# An antibody Fv against a bacterial Fido domain-containing protein

The Fv covers a mostly helical surface of a bacterial Fido domain-containing protein, where a hydrophobic patch lies beside the end of a helix and the loop that leaves it. All structures and binding effects here are computed rather than measured, and may be mistaken.

Target sequence: MWKWAGEYRTTERNIGVAPYQIPVKLKTLFDDVKFWMENHTFPNLEIAVRLHHRLVLIHPFPNGNGRISRLMADLLMQQLGEPRLYWGDASLNDITDLRKKYIDALHPADSGDYTELIKFVTT

Starting Fv: VH: QVQLVQSGAEVKKPGSSVKVSCKASGGTFSEFGISWVRQAPGQGLEYLGYILTFFDIANYNEKFKGRVTITADKSTSTAYMELSSLRSEDTAVYYCARVTGDINGEYNPFDVWGQGTMVTVSS VL: DVVMTQSPLSLPVTLGQPASISCRSSQSLILGRGDNALNWFQQRPGQSPRRLIYKASNRSSGVPDRFSGSGSGTDFTLKISRVEAEDVGVYYCMQSRQGPYTFGQGTKLEIK

The two are predicted to dock like this:
Amino acid sequence: MWKWAGEYRTTERNIGVAPYQIPVKLKTLFDDVKFWMENHTFPNLEIAVRLHHRLVLIHPFPNGNGRISRLMADLLMQQLGEPRLYWGDASLNDITDLRKKYIDALHPADSGDYTELIKFVTT
Amino acid sequence: QVQLVQSGAEVKKPGSSVKVSCKASGGTFSEFGISWVRQAPGQGLEYLGYILTFFDIANYNEKFKGRVTITADKSTSTAYMELSSLRSEDTAVYYCARVTGDINGEYNPFDVWGQGTMVTVSS
Amino acid sequence: DVVMTQSPLSLPVTLGQPASISCRSSQSLILGRGDNALNWFQQRPGQSPRRLIYKASNRSSGVPDRFSGSGSGTDFTLKISRVEAEDVGVYYCMQSRQGPYTFGQGTKLEIK
Repeated sequence: MWKWAGEYRTTERNIGVAPYQIPVKLKTLFDDVKFWMENHTFPNLEIAVRLHHRLVLIHPFPNGNGRISRLMADLLMQQLGEPRLYWGDASLNDITDLRKKYIDALHPADSGDYTELIKFVTT
Repeated sequence: QVQLVQSGAEVKKPGSSVKVSCKASGGTFSEFGISWVRQAPGQGLEYLGYILTFFDIANYNEKFKGRVTITADKSTSTAYMELSSLRSEDTAVYYCARVTGDINGEYNPFDVWGQGTMVTVSS
Repeated sequence: DVVMTQSPLSLPVTLGQPASISCRSSQSLILGRGDNALNWFQQRPGQSPRRLIYKASNRSSGVPDRFSGSGSGTDFTLKISRVEAEDVGVYYCMQSRQGPYTFGQGTKLEIK
């Protein structure tokens, strides 16, 4: 499934799941996305945001996880014909205030509250 | 320039199944979704469902009560729609159509249509 | 489901005269950034549908400027400023705000 994105990391990091868990965690995530879509569990926008956030938590690659997690959410919205998400232009990594807002939005999502992250990608 | 080319006309008996193909060319198949719409003779357009070709996730109009199956084969850039337990009222032209977001975030549903496939269900 | 209602269902028009088609939705089609998820399609006799208008007022590539779309929220209009013989066919509005996408009943445009 992920062959286009490169190889999974084999090393422990201070973020992400243990390397041996990566394949199963990714499979579970995509099974969840399919379930949410098939059962209309969440609005499409929220599904894309949850996909992004869960990929960030799994941290499957040595590098580029943030970019890949954003691209995956954007691709989902694109295939649905939905409006594109706003990630603060291309400057999330370069503007301290914008990056802080993004990180602050991620924290509630870690506990299952996606309100702030949805707000971030729509404003 | 994306083009969608569909399989040829079919004549089917009640109770059987039909599988219509939709081959995409001139683009990257995994970047857009494929939707299916039908039109009974002299009638309007009726939406059947879609597939997200990258994610391999399909969703269906509830009115078909599980009789429709939509799939995709990335290796051949082809989407399929299968309708089972055919009835005479399923006689229609079946269309596939592309769904994509614009690269600039512009919303772009059904911008390209296949030529249509006539399915006739008769005893 | 969002119900789409077109008016009129039959529209005889004299060549060179204007034509107007109304589409009303049962729910607002406004997206989060203010765009309207309303599309217009033309189906000429014996052909596949062709998208004319997206986001209520944007012409698709290759569509003549005599076609224009307007409206917002729940009320939308397609106008043809001067009807030509090639405009004969059935016109459909479609909402794409939420699944399942739904079409109006169609408006058959004919030359008197």

Numbering runs sequentially along each chain, without an antibody scheme. Binder residues carry VH or VL, and all others belong to the target.

At the start, VH F54 and VH F55 in CDR-H2 cover target W4, L51, M72, L75 and L76, while all three VH loops gather around the helix end, from Q78 to G81. At each step a script makes changes to the incumbent, the best design so far.

## Step 1: VH T53N

VH T53, in CDR-H2, hydrogen-bonds to target Q79 through both its backbone and its hydroxyl. With asparagine here, predicted affinity falls, and the starting design stays. The variant cannot be placed reliably on the target, but a longer amide may well miss the geometry that the short hydroxyl satisfies.

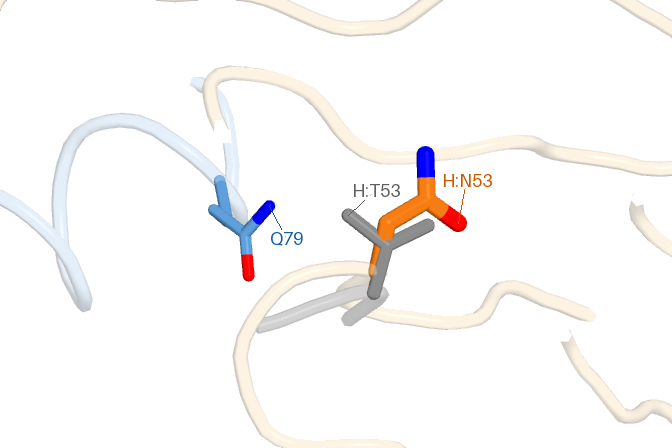
VH T53N overlaid on the earlier pose beside Q79, with the old side chain gray, the new one orange and the target blue. The close-ups each come from a single predicted structure, whose polar contacts are dashed; the discussion ignores those that don't recur across predictions.

## Step 2: VH G33F/N59D

VH G33 in CDR-H1 grazes target Q79, and VH N59 in CDR-H2 hydrogen-bonds to the backbone of M37. The pair is disfavored by the calculation and dropped, and its binding mode is uncertain. A phenyl ring may crowd Q79, and aspartate cannot donate a hydrogen bond to a backbone carbonyl, so either change could be responsible.

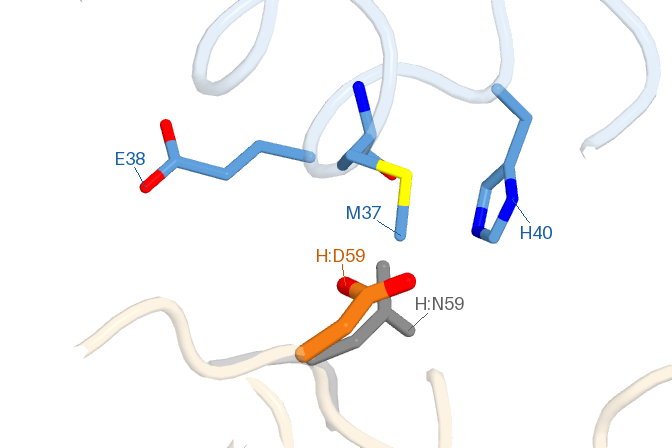
VH N59D superposed on the earlier pose, with target M37, E38 and H40.

## Step 3: VH V99T/G101P

In CDR-H3, VH V99 lies loosely against target Q78 through G81, while VH G101 makes a main-chain hydrogen bond with the backbone of Q78. The modelled interaction gets weaker, and neither change is kept. No dependable pose emerges. Proline lacks an amide hydrogen and restricts the backbone, which could disrupt the bond to Q78, though the threonine may also contribute.

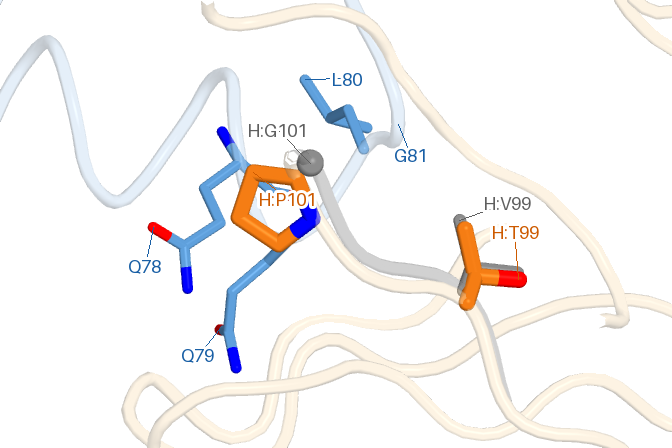
VH V99T/G101P laid onto the earlier pose, with target Q78, Q79, L80 and G81.

## Step 4: VH T100P/Y107D

In the same loop, VH T100 skims target Q78 and G81, and VH Y107 rests against G81. Predicted affinity decreases, so the incumbent stands. With the variant's placement unresolved, the cause is open: proline may bend the loop, or aspartate may be a poor substitute for a ring lying over glycine.

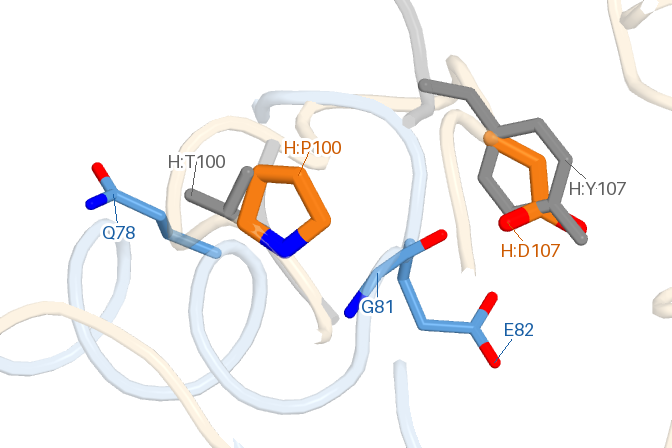
VH T100P/Y107D on the earlier pose, near target Q78, G81 and E82.

## Step 5: VH V99R

Valine at VH 99 makes only glancing contact with target Q78 through G81. With arginine in its place, predicted affinity rises sharply, and this variant becomes the incumbent.

VH R99 lies against Q79 and L80 and hydrogen-bonds to the L80 backbone. The last carbonyls of a helix have no partners within it, and that end carries a partial negative charge. A long, positively charged donor probably suits it for both reasons.

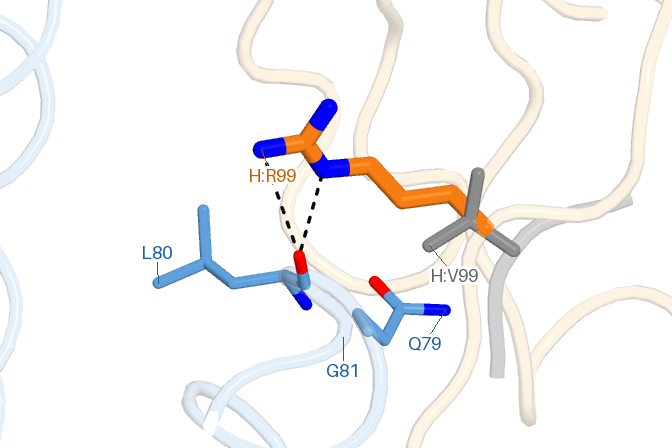
VH V99R with target Q79, L80 and G81.

## Step 6: VH R99T

Threonine replaces VH R99, which contacts target Q79 and bonds to the L80 backbone. The modelled interaction gets much weaker, and arginine stays. There is no trustworthy pose to inspect, but threonine is about the size of valine, and its hydroxyl probably falls short of L80.

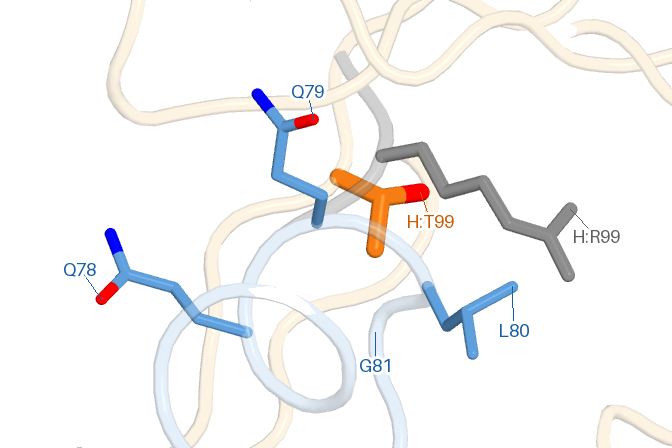
VH R99T overlaid on the earlier pose, with target Q78 through G81.

## Step 7: VH R99F

This change puts an aromatic ring where VH R99 meets target Q79 and L80. It is strongly disfavored by the calculation and is discarded. The complex is poorly defined. Phenylalanine offers bulk without charge or a side-chain donor, which suggests that filling the space is not enough.

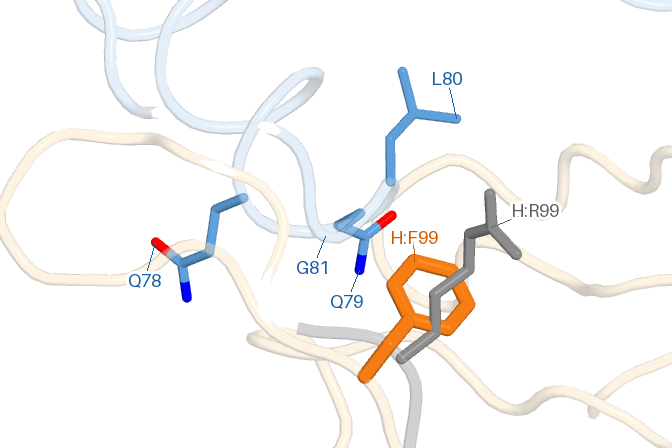
VH R99F superposed on the earlier pose, beside target Q78 through G81.

## Step 8: VL G32Y

VL G32, in CDR-L1, only brushes target T122. Predicted affinity increases with tyrosine, which joins VH R99 in the incumbent.

VL Y32 nestles among L45, P83, Y86 and T122 and hydrogen-bonds to the backbone of P83 and R84. The likely advantage is that the ring covers a largely nonpolar surface beyond glycine's reach, while the hydroxyl finds main-chain partners.

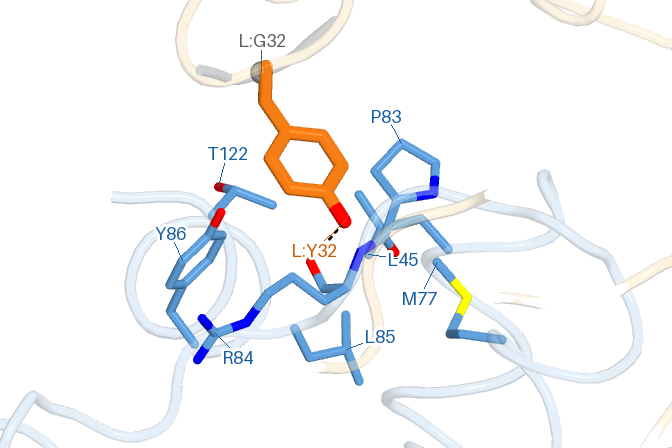
VL G32Y among target L45, M77, P83, R84, L85, Y86 and T122.

## Step 9: VH N104K

VH N104 in CDR-H3 sits just within reach of target R84. Lysine leaves predicted affinity about the same and is not adopted. It finds no lasting contact, presumably because it faces solvent. Elsewhere, VH D102 comes against R84 and VH Y107 bonds to the G81 backbone, with no evident net benefit.

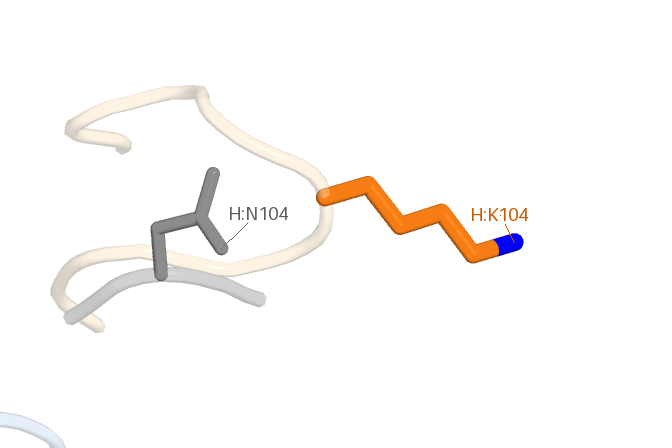
VH N104K with the old binder laid onto the new pose, and no target residue near enough to draw.

## Step 10: VH S30Q / VL Y101W

VH S30 in CDR-H1 hydrogen-bonds through its backbone to target Q79, and VL Y101 in CDR-L3 bonds to the backbone of L80. The modelled interaction gets stronger, and both changes are carried forward.

VH Q30 keeps the backbone bond to Q79, while VL W101 gives up the bond to L80 and leans on G81. A broad indole may cover the exposed backbone at this glycine well, but neither change is tested alone, so the credit belongs to the pair.

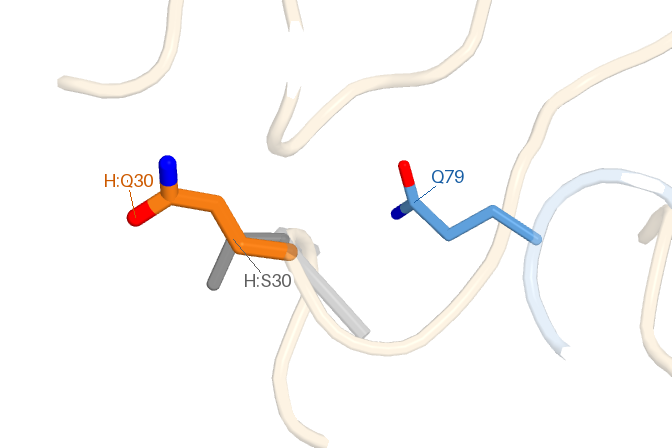
VH S30Q beside target Q79.

## Step 11: VH R99Y

Tyrosine takes the place of VH R99, which lies along target Q79 and L80 and bonds to the latter's backbone. Predicted affinity falls steeply, and the incumbent is retained. The variant has no well-determined placement. Tyrosine can donate a hydrogen bond, but its rigid, neutral ring probably cannot mimic arginine's flexible reach and charge.

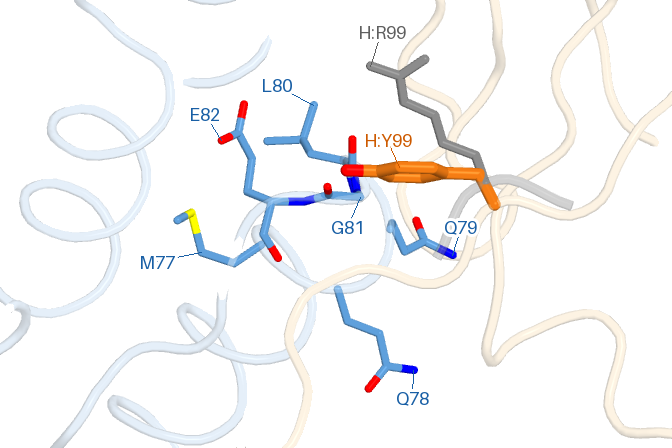
VH R99Y on the earlier pose, with target M77 through E82.

## Step 12: VH G101Y

VH G101 holds target Q78 through a backbone-to-backbone hydrogen bond. With tyrosine the modelled interaction is essentially unchanged, so glycine stays.

The new ring contacts M77, Q78 and R84, and its hydroxyl bonds to the E82 backbone. VH G33 also gains a main-chain bond with Q79, and VH Y107 meets P83. These added contacts do not explain the flat result, although the loss of the original Q78 bond may offset them.

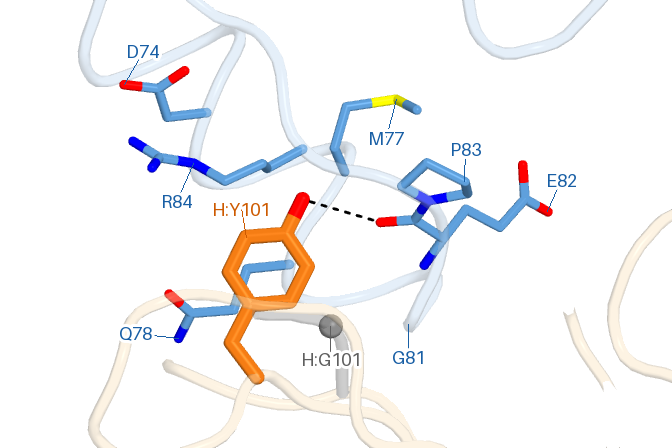
VH G101Y with target D74, M77, Q78 and G81 through R84.

## Step 13: VH T100A

VH T100 makes light contact with target Q78 and G81. Trimming it to alanine is neither favored nor disfavored by the calculation, and threonine remains. Alanine touches the same residues just as lightly, suggesting that the hydroxyl and branching contribute little.

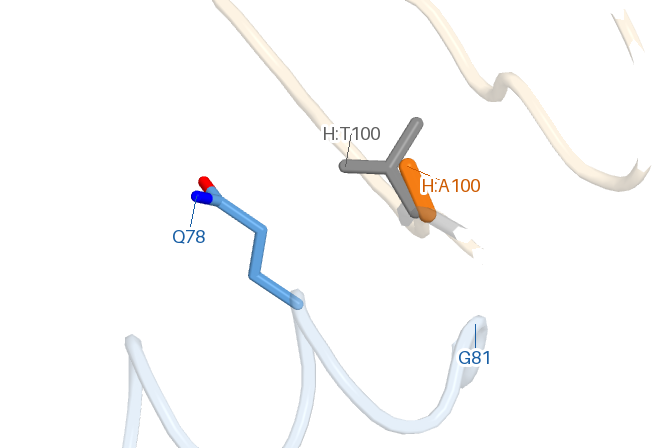
VH T100A near target Q78 and G81.

## Step 14: VH R99S

Serine is tried where VH R99 contacts target Q79 and L80 and bonds to the helix end. Predicted affinity decreases greatly, and arginine is kept.

VH S99 only grazes Q78 through G81, and the bond to L80 is gone. VL W101 also loses its contact with G81, although VH Y50 gains one with M37. Serine appears too short for the job, and arginine may additionally help seat the tryptophan.

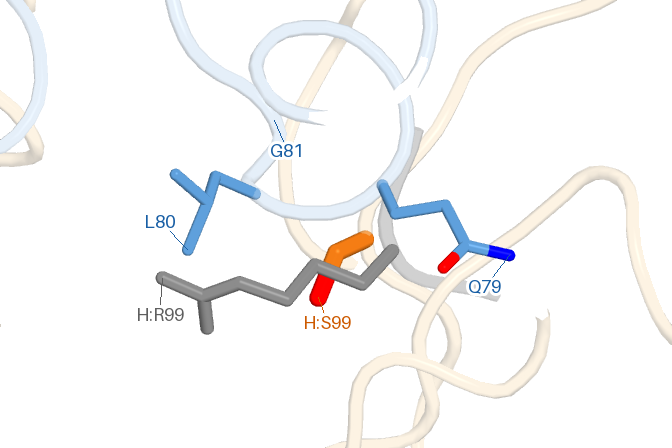
VH R99S with target Q79, L80 and G81.

## Step 15: VH I103V

In the incumbent, VH I103 of CDR-H3 has only a marginal contact with target Q78. Predicted affinity holds roughly level with valine, and the change is not taken up. The shorter residue makes no persistent contact, so there was probably little here to lose.

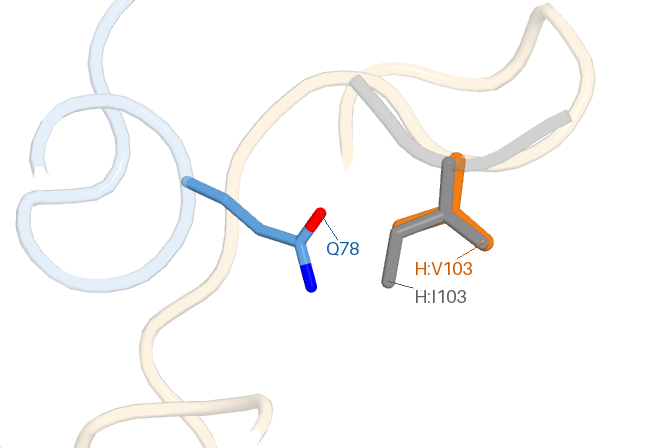
VH I103V near target Q78.

## Step 16: VH F32P

VH F32 in CDR-H1 uses its backbone to hydrogen-bond to target Q79. With proline the modelled interaction gets weaker, so phenylalanine stays.

VH P32 loses that bond and merely skims Q79. The backbone of VH E31 switches from Q78 to Q79, and VH Y50 picks up M37. Proline's constrained backbone probably shifts the loop's fit against the helix end.

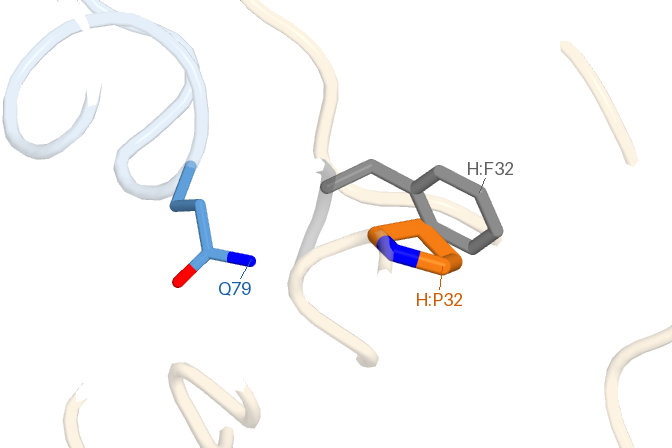
VH F32P beside target Q79.

## Step 17: VH R99T / VL R33G

VH R99 engages target Q79 and L80, while VL R33 in CDR-L1 lies against Y86 and T123 and bonds to the T123 backbone. The pair is heavily disfavored by the calculation and set aside, with no reliable model of the complex. VH R99T alone caused a large predicted loss in step 6, so this says little about VL R33G.

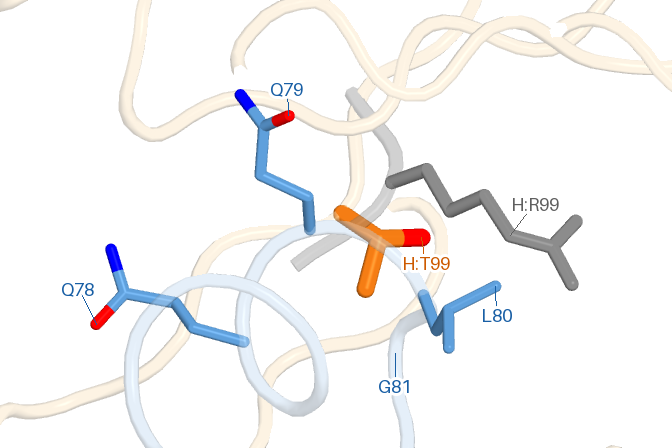
VH R99T laid onto the earlier pose, with target Q78 through G81.

## The resulting design

The best design of the series is the incumbent from step 10, carrying VH S30Q/V99R and VL G32Y/Y101W. Its predicted affinity is far higher than that of the start, and its interface is modelled with confidence.

Final Fv: VH: QVQLVQSGAEVKKPGSSVKVSCKASGGTFQEFGISWVRQAPGQGLEYLGYILTFFDIANYNEKFKGRVTITADKSTSTAYMELSSLRSEDTAVYYCARRTGDINGEYNPFDVWGQGTMVTVSS VL: DVVMTQSPLSLPVTLGQPASISCRSSQSLILYRGDNALNWFQQRPGQSPRRLIYKASNRSSGVPDRFSGSGSGTDFTLKISRVEAEDVGVYYCMQSRQGPWTFGQGTKLEIK

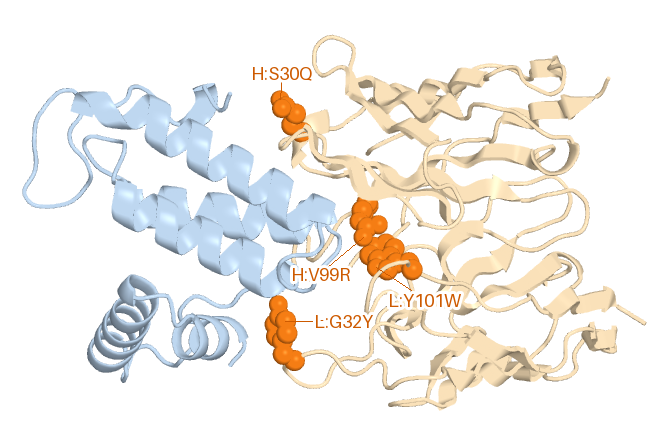
The whole final complex, with the target pale blue, the binder pale orange and side chains that differ from the start as orange spheres.

## What this target wants from a binder

The predictions favor, above all, a binder that engages the helix end at target Q78 to L80. VH 99 needs length, flexibility and a positive donor, to judge from arginine's large lead over valine, threonine, serine, phenylalanine and tyrosine. Around it, the CDR-H1 backbone, VH T53 and VH G101 supply hydrogen bonds to Q78 and Q79.

The predictions also favor tyrosine at VL 32, combining ring packing with bonds to the backbone of P83 and R84. VL W101 and VH Q30 are supported only as a pair. VH F54, VH F55 and VH I57 provide hydrophobic cover for the helices in both the starting and final models, though no step tests them.

The changes to avoid are replacing VH R99, asparagine at VH 53 and proline at VH 32. Prolines at VH 100 and VH 101 are suspect, but appear only in disfavored pairs, as do VH G33F, VH N59D and VH Y107D. The single changes at VH 100, VH 103 and VH 104 make little difference, and VH G101Y shows that more contacts need not mean higher predicted affinity.